# Shaping a nanobody against a bacterial RNA-binding protein

The target is an RNA-binding protein from unclassified Elusimicrobiota, and the sequence used here may be just one of its domains.

Target sequence: MLTPAKDIVKKLLAQYGINNETYALYDVWNKELGKIAKKARMIGKTGGTILVHVDNPIYKQELTIRKKEFIKKINDHFGRRIVDDIKIVKKETSAEK

The binder is a 125-residue nanobody that starts as: QVQLVESGGGSVQAGGSLRLSCAASGRTSSIYLMAWFRQAPGKERENVAVISWSDGSTYYAESVKGRFTISRDNAKNTVYLQMNSLKPEDTAVYYCAAVRRKFDFVVTEELYDYWGQGTQVTVSS

This is the structural model for those sequences.
């Protein structure tokens, strides 16, 4: 049986005809990572790897250390393995482009 | 090589609509995602919408969700941005972009490989 939070997300996606897990993943990211989600913004996903920008070295370290914990929390919400890794991507400044 | 050409920009009063087009040419079979970005004066360029080339899945920035629609014409290799209920804060240069790598989605500009030159959208109150 799905958990209440998983049931709600699945129902909303089905109700609005969203074919993309992206909105559900953003919801789970924000709910499960708490304050870290505010400082570590999900910017993309390729295969099982979430790509993240992190503005603060403290949260970069915390995310790196707790990576497996967060992956487990996300996959538990989906009831299957949709994430294998979280990769921190360097942010380019607009002045260098 | 892929070239992207935007069109459809212009001036409109608040509450109005505009439709932007982005025609892709060249090695278009290698494109996985296309997106619209925008840059308002004095602000960083930001993602507006993304569309998957393969299955048509879409993503929208929260600020435009429900007002803007990204779509694709498979026969013309063209992506559209239908912008309804326009507000002065939507004033920006709008850029079409494409990525060759296989991503489910990407909303950060540095991962996009090809860019158009931009088209100005001005919304007056």
């Amino acid at each position: 049986m799905l958990t209440p939070a998983k049931d709600i997300v699945k129902k909303l996606l089905a109700q609005y005809g969203i074919n993309n897990e992206t909105y559900a993943l953003y919801d789970v990211w924000n709910k499960e990572l708490g304050k870290i989600a505010k400082k570590a913004r999900m910017i993309g996903k390729t295969g099982g790897t979430i790509l993240v920008h992190v503005d603060n070295p403290i949260y970069k370290q915390e995310l790196t250390i707790r990576k497996k914990e967060f992956i487990k929390k996300i996959n538990d919400h989906f009831g299957r393995r949709i994430v294998d890794d979280i990769k921190i991507v360097k942010k380019e400044t607009s002045a260098e482009k | 090589q892929v070239q992207l050409v935007e069109s459809g920009g212009g001036s409109v009063q608040a509450g109005g609509s505009l439709r932007l087009s982005c025609a892709a040419s060249g090695r278009t079979s290698s494109i996985y995602l296309m997106a619209w970005f925008r840059q308002a004066p004095g602000k960083e360029r930001e993602n507006v919408a993304v569309i998957s080339w393969s299955d048509g899945s879409t993503y929208y920035a929260e600020s435009v969700k429900g007002r803007f629609t990204i779509s694709r014409d498979n026969a013309k290799n063209t992506v559209y941005l239908q912008m309804n209920s326009l507000k002065p804060e939507d004033t920006a240069v709008y850029y079409c972009a494409a990525v060759r790598r296989k991503f489910d989605f990407v909303v950060t500009e540095e991962l996009y490989d090809y860019w158009g030159q931009g088209t100005q959208v001005t919304v007056s109150s």

The site on the target joins a helical patch (Glu21, Thr22, Tyr23, Tyr26) to a strand surface (Met42 through Thr46, Leu51, His53), with loop residues at the edges. Numbering runs sequentially along each chain, without an antibody scheme, and every replacement is in the binder. All structures and binding effects here are computed, not measured.

## Ser52Arg + Ser57Tyr

What happens when two CDR2 serines give way to larger side chains?

The pair is predicted to strengthen binding and becomes the running best. Ser57 rests only against target Asn20. Tyr57 reaches target Asn19, Asn20 and Thr22, hydrogen bonding to the last two and to the backbone of Glu21 and Thr22. A ring with a hydroxyl suits this polar corner. Position 52 has no steady contact before or after, so tyrosine is the likelier contributor, though it is not tested alone.

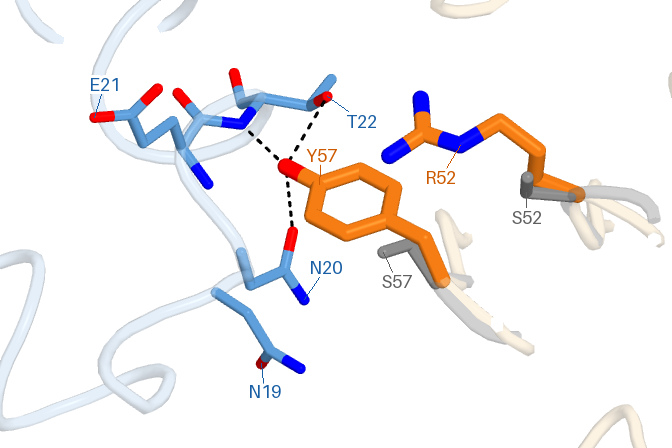
Ser52Arg + Ser57Tyr near target Asn19 to Thr22, with old side chains gray, new ones orange and target residues blue. Dashes in these pictures mark polar contacts in a single prediction; the text goes by what most predictions agree on, which may be fewer bonds.

## Tyr59Asp + Val107Ile

How does an aspartate in CDR2 fare alongside an isoleucine in CDR3?

Predicted binding weakens sharply, and no reliable pose emerges. In the running best, Tyr59 lies against target Thr22, Tyr23 and Tyr26, while Val107 touches target Ile43 and pairs with its backbone. Trading a ring for a short, charged group beside two tyrosines looks like the harsher change.

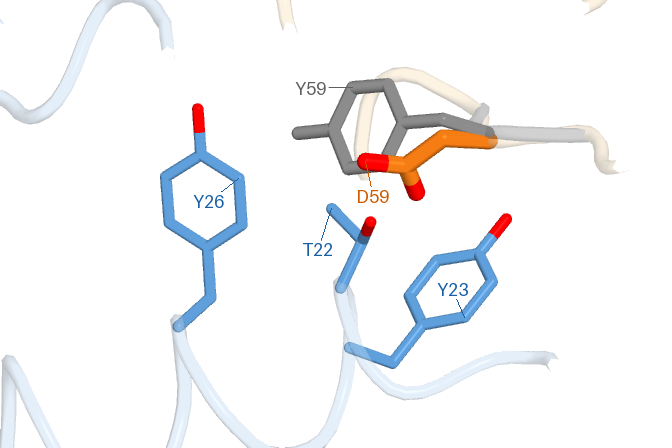
Tyr59Asp, superimposed on the earlier pose, beside target Thr22, Tyr23 and Tyr26.

## Tyr57His + Phe105Glu

What if histidine and glutamate take over these aromatic positions?

This is predicted to weaken binding greatly, leaving the placement uncertain. Phe105 normally bridges the target's helix and strand, touching Thr22, Tyr26, Met42, Gly44 and Lys45. Glutamate would bring a charge into that largely nonpolar space, and His57 lacks tyrosine's hydroxyl. Either could be costly.

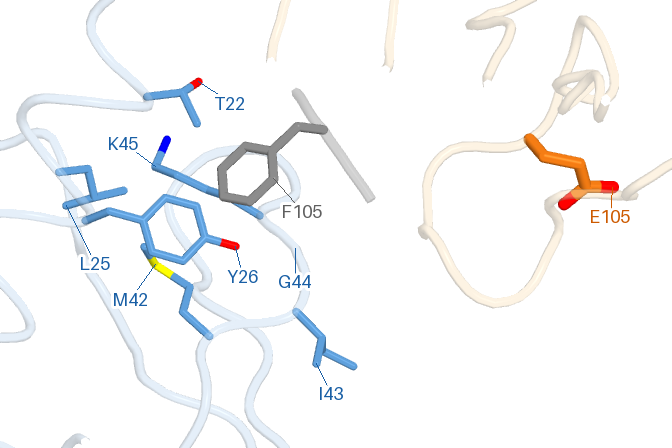
Phe105Glu, laid over the earlier pose, among target Thr22, Tyr26 and Met42 to Lys45.

## Tyr57Thr + Thr108Leu

What comes of a smaller residue at 57 and a larger one at 108?

The model predicts much weaker binding and settles on no dependable arrangement. Threonine keeps a hydroxyl but probably lacks the reach of Tyr57 toward target Asn19 through Thr22. Leucine adds bulk where Thr108 meets target Ile43. The two effects cannot be separated.

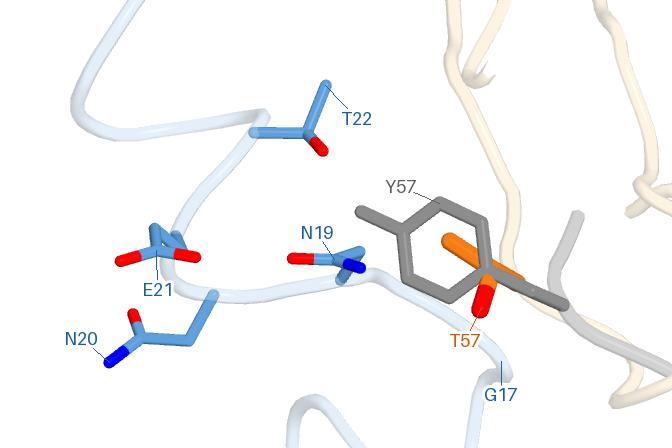
Tyr57Thr beside target Gly17 and Asn19 to Thr22.

## Tyr59Leu + Phe105Tyr

What is the effect of leucine at 59 with tyrosine at 105?

Together they are predicted to weaken binding severely, with no trustworthy pose. Both original rings touch target Thr22 and Tyr26. Leucine removes one flat surface, while tyrosine adds a hydroxyl to the other that may find no partner. Chemically modest replacements can still disturb a close fit.

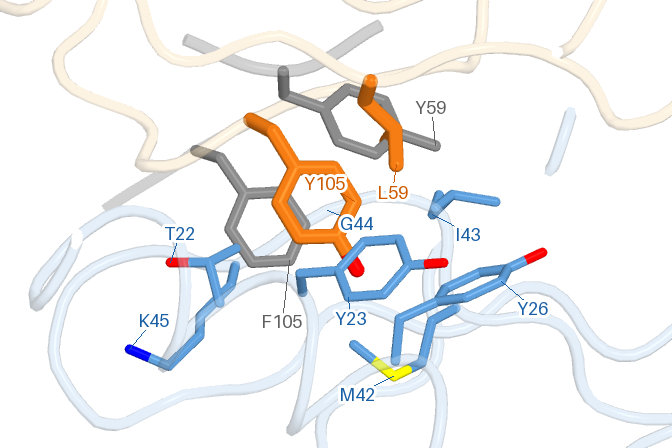
Tyr59Leu + Phe105Tyr near target Thr22, Tyr23, Tyr26 and Met42 to Lys45.

## Phe105Leu

How does leucine alone perform at 105?

It is predicted to weaken binding heavily, and the complex loses its defined pose. This single replacement suggests that hydrophobicity is not enough. The space between target Tyr26 and Gly44 seems to need a broad, flat side chain.

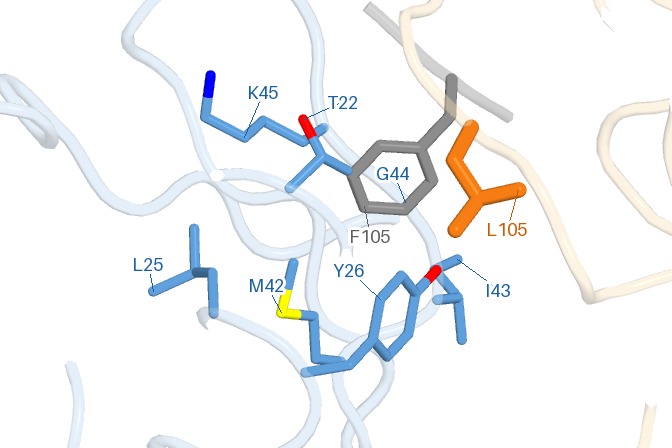
Phe105Leu among target Thr22, Leu25, Tyr26 and Met42 to Lys45.

## Asp104Gln + Phe105Leu

What changes if glutamine at 104 accompanies that leucine?

Predicted binding is again far weaker than in the running best, without a credible pose. Asp104 pairs with the backbone of target Lys45 and, in the starting design, forms a salt bridge with it. Neutral glutamine cannot make that bridge, but Phe105Leu alone suffices to explain the loss.

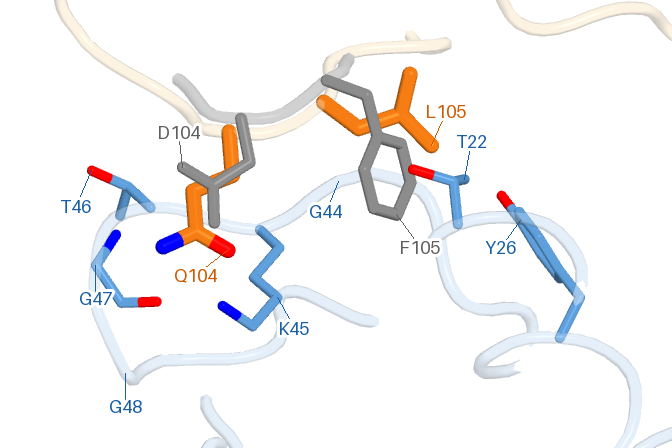
Asp104Gln + Phe105Leu, overlaid on the earlier pose, near target Thr22, Tyr26 and Gly44 to Gly48.

## Tyr59Trp

What does a larger ring do at 59?

Tryptophan is predicted to weaken binding drastically, and no convincing pose remains. Tyr59 already fits against target Thr22, Tyr23 and Tyr26, close to the binder's own Phe105. The double ring may be too wide for this shared space.

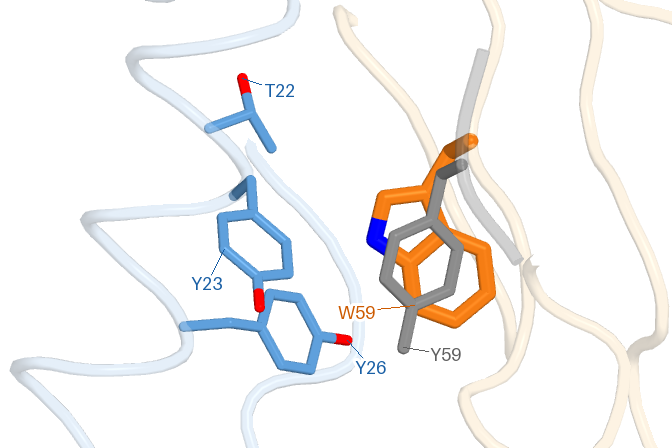
Tyr59Trp against target Thr22, Tyr23 and Tyr26.

## Thr58Glu + Phe105Leu

And if leucine at 105 comes with glutamate at 58?

A steep drop in binding is predicted, with the nanobody's position unresolved. Thr58 hydrogen bonds to target Asn20 through its backbone, which glutamate could in principle also do. Since Phe105Leu is damaging by itself, this trial says little about 58.

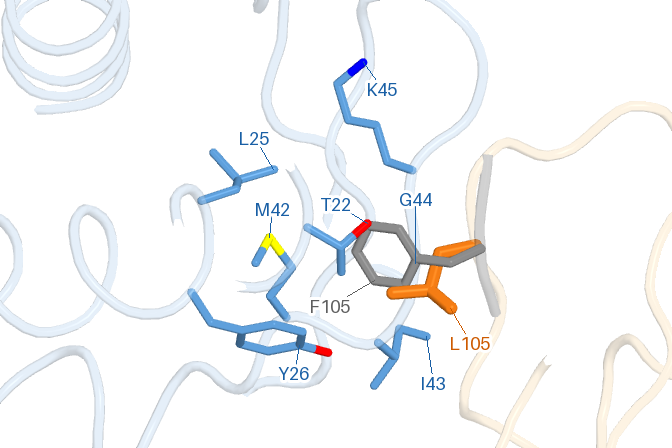
Phe105Leu, set onto the earlier pose, near target Thr22, Tyr26 and Met42 to Lys45.

## Thr108Ala

What follows from trimming position 108 to a methyl group?

Alanine is predicted to strengthen binding, and it joins the running best. It still touches target Ile43, now without a hydroxyl beside that nonpolar side chain. Binder Glu110 gains contact with target Glu92, while Tyr57 stops packing against target Thr22. The smaller residue may let CDR3 settle more comfortably, although the contacts do not establish this.

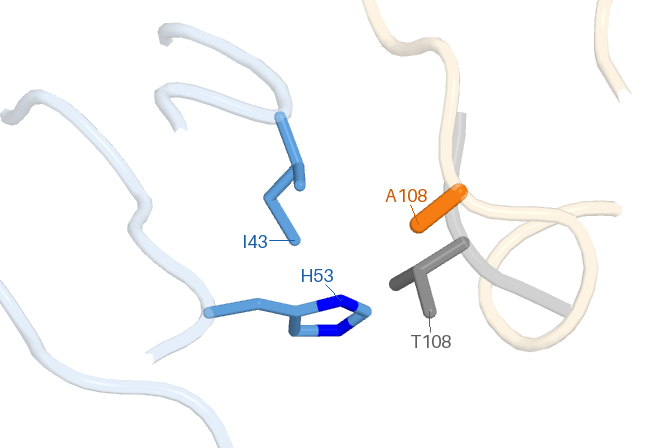
Thr108Ala beside target Ile43 and His53.

## Tyr57Ile + Ala108Tyr

How do isoleucine at 57 and tyrosine at 108 compare?

They are predicted to weaken binding substantially. Ile57 touches target Gln15 and Ile18 as well as Asn19, and Tyr108 reaches beyond target Ile43 to His53. However, binder Glu110 loses its hydrogen bond to target His53 and its contact with Glu92. The new ring may displace Glu110, and isoleucine offers no side-chain hydrogen bond. Touching more residues does not guarantee a better fit.

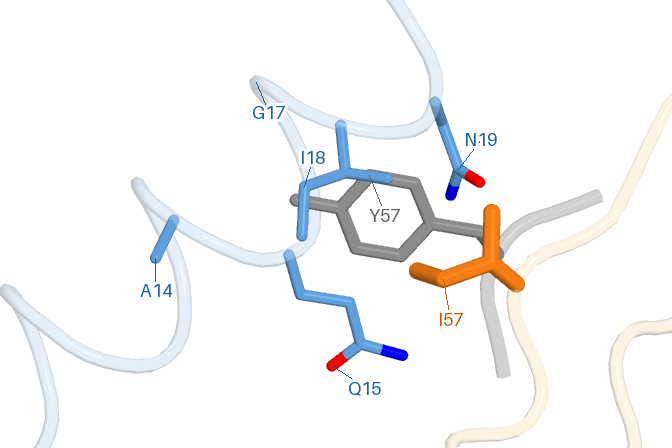
Tyr57Ile near target Ala14, Gln15 and Gly17 to Asn19.

## Tyr59Val + Phe105Trp

What if 59 shrinks while 105 grows?

This combination is predicted to strengthen binding and is carried forward. Val59 keeps target Thr22 but gives up Tyr23 and Tyr26. Trp105 retains the backbone pairing with target Lys45, trades contact with Met42 for Ile43, and adds a hydrogen bond to Thr22, plausibly through its ring NH.

Nearby, binder Asp104 gains contact with target Thr46 and a hydrogen bond to the Gly47 backbone, and binder Val106 meets target Gly44. Valine may make room for tryptophan, but neither replacement is tested alone.

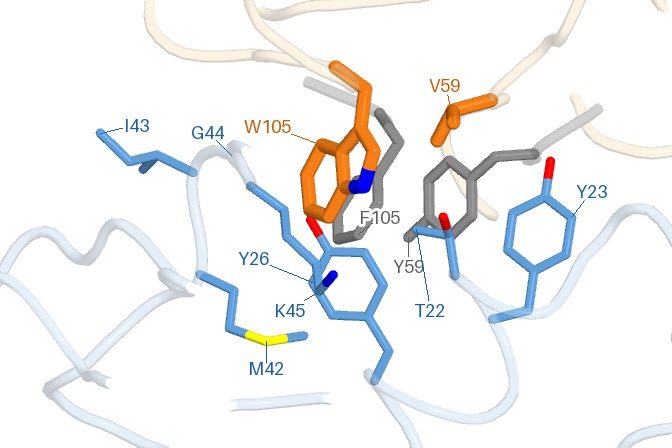
Tyr59Val + Phe105Trp among target Thr22, Tyr23, Tyr26 and Met42 to Lys45.

## Val107Ile + Leu111Tyr

What does extra bulk do farther along CDR3?

Binding is predicted to weaken considerably. Ile107 keeps valine's contacts with target Ile43. Leu111 only grazes that residue, whereas Tyr111 presses against both Ile43 and target Leu51. Across the interface, binder Tyr60 loses its backbone hydrogen bond to target Tyr23, so added bulk on the strand side may tilt the nanobody.

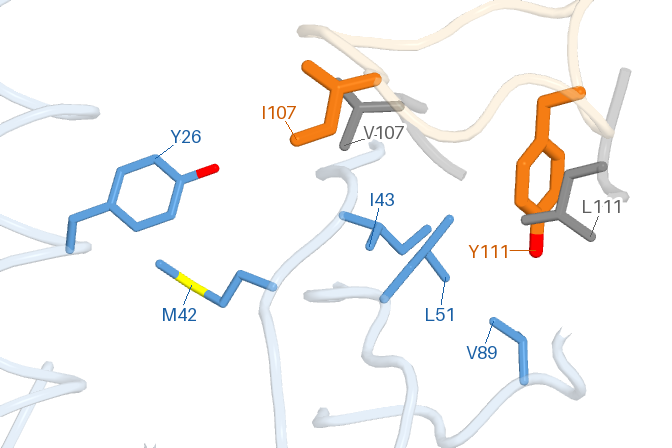
Val107Ile + Leu111Tyr near target Tyr26, Met42, Ile43, Leu51 and Val89.

## Arg101Lys + Val107Ile

How does that isoleucine behave with lysine at 101?

Predicted binding is essentially unchanged, so the running best stands. Neither arginine nor lysine at 101 holds a steady target contact, and the positive charge is preserved. Ile107 meets target Ile43 just as valine does.

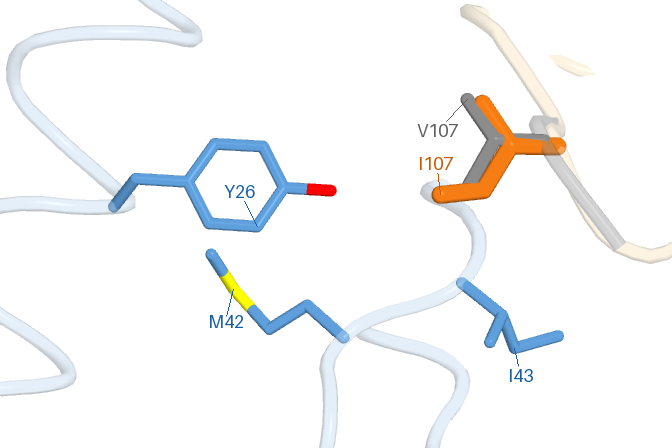
Val107Ile near target Tyr26, Met42 and Ile43.

## Phe103Glu + Asp104Gln

What happens when the negative charge moves from 104 to 103?

The move is predicted to weaken binding dramatically, and no secure pose is found. Phe103 covers target Leu51, a poor neighbor for glutamate. Asp104 sits against target Lys45 and Thr46 and bonds to the Gly47 backbone, an arrangement that the longer, neutral glutamine may not reproduce. Either or both could be responsible.

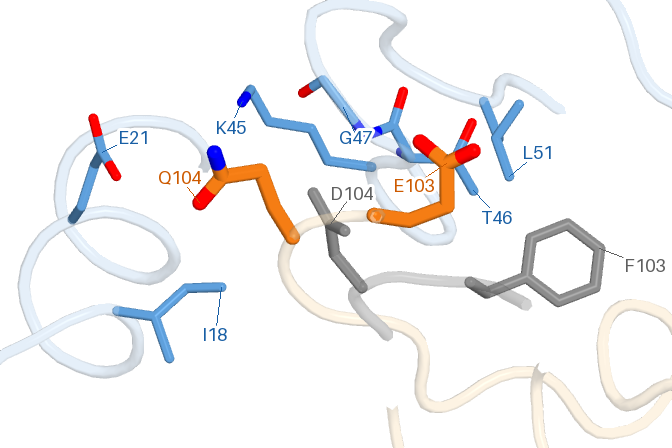
Phe103Glu + Asp104Gln near target Lys45 to Gly47 and Leu51.

## Val107Ile

What does isoleucine at 107 do by itself?

It leaves predicted binding about the same and is not kept. The backbone pairing and side-chain contact with target Ile43 persist, and binder Val106 now touches Ile43 too. This tolerance points to Leu111Tyr as the cause of that earlier pair's loss. It also casts suspicion on Tyr59Asp, though that was tried in a different background.

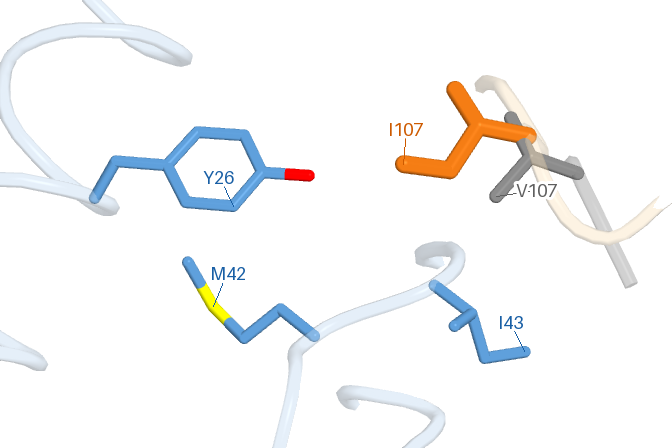
Val107Ile beside target Ile43, with Tyr26 and Met42.

## Thr58Ser + Val59Ser

What results from serines at both 58 and 59?

Much weaker binding is predicted. Position 58 only brushes the target either way, but Ser59 loses valine's contact with target Thr22. Binder Trp105 gains contact with target Met42 while losing its hydrogen bond to Thr22, and binder Tyr60 loses its bond to target Tyr23. Valine may help brace these neighbors, although Thr58Ser could also contribute.

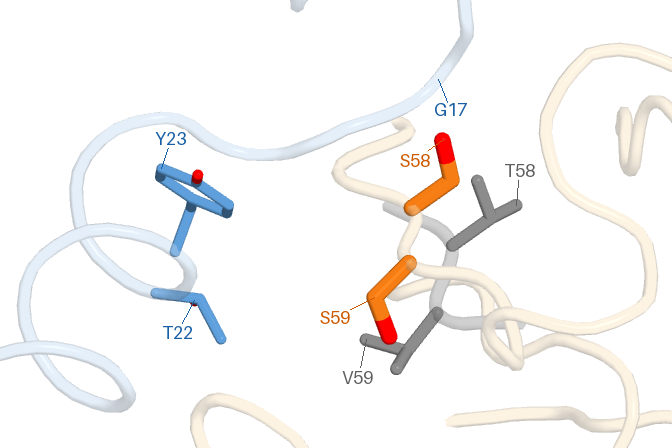
Thr58Ser + Val59Ser near target Gly17, Thr22 and Tyr23.

## Tyr57Ser + Val59Tyr

How do the original residues at 57 and 59 fare alongside Trp105?

Restoring them is predicted to weaken binding, and the pose shifts. Ser57 loses tyrosine's hydrogen bond to target Thr22 and merely skims Asn19. Tyr59 touches target Thr22 and Tyr26, both also used by Trp105. Crowding, the lost bond or both may explain the result.

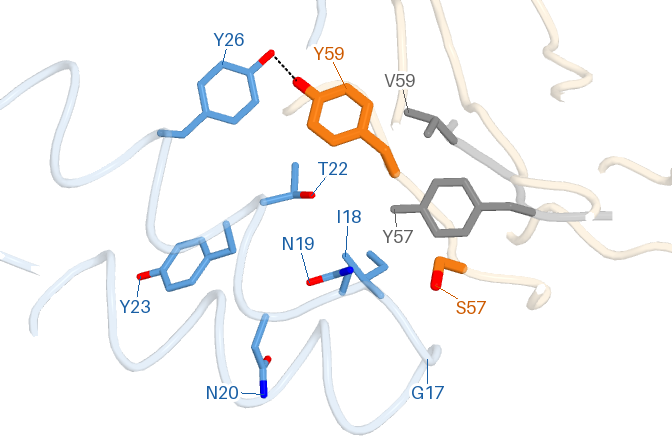
Tyr57Ser + Val59Tyr near target Gly17 to Asn20, Thr22, Tyr23 and Tyr26.

## The best design overall

The best design carries Ser52Arg + Ser57Tyr + Tyr59Val + Phe105Trp + Thr108Ala. It is predicted to bind far more strongly than the starting nanobody, with a confidently modelled interface.

Final sequence: QVQLVESGGGSVQAGGSLRLSCAASGRTSSIYLMAWFRQAPGKERENVAVIRWSDGYTVYAESVKGRFTISRDNAKNTVYLQMNSLKPEDTAVYYCAAVRRKFDWVVAEELYDYWGQGTQVTVSS

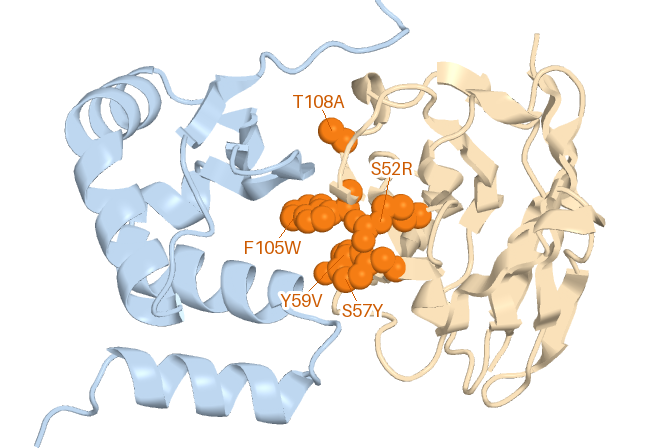
The final complex, with the target pale blue, the binder pale orange and side chains that differ from the start as orange spheres.

## What this target wants from a binder

The predictions favor a CDR3 that runs along the target's strand, pairing backbones with Lys45 through binder positions 104 and 105 and with Ile43 through 107. At the center, 105 needs a broad ring between helix and strand: phenylalanine, or tryptophan together with Val59. The favored design keeps Phe103 over target Leu51 and Asp104 beside target Lys45 to Gly47. Valine or isoleucine serves at 107, and alanine is preferred at 108, with binder Glu110 free to reach target His53.

On the helix side, the predictions favor Tyr57 for hydrogen bonding to target Thr22, and a compact nonpolar residue at 59 when 105 is tryptophan. The binder's framework contributes too, with Tyr60 and Lys65 meeting target Tyr23 and Glu44 forming a salt bridge with target Lys91.

The predictions argue against leucine at 105, tryptophan at 59 beside Phe105, and tyrosine at 111. On the less direct evidence of paired replacements, they also discourage acidic residues at 59, 103 or 105, bulk at 108, and giving up Tyr57.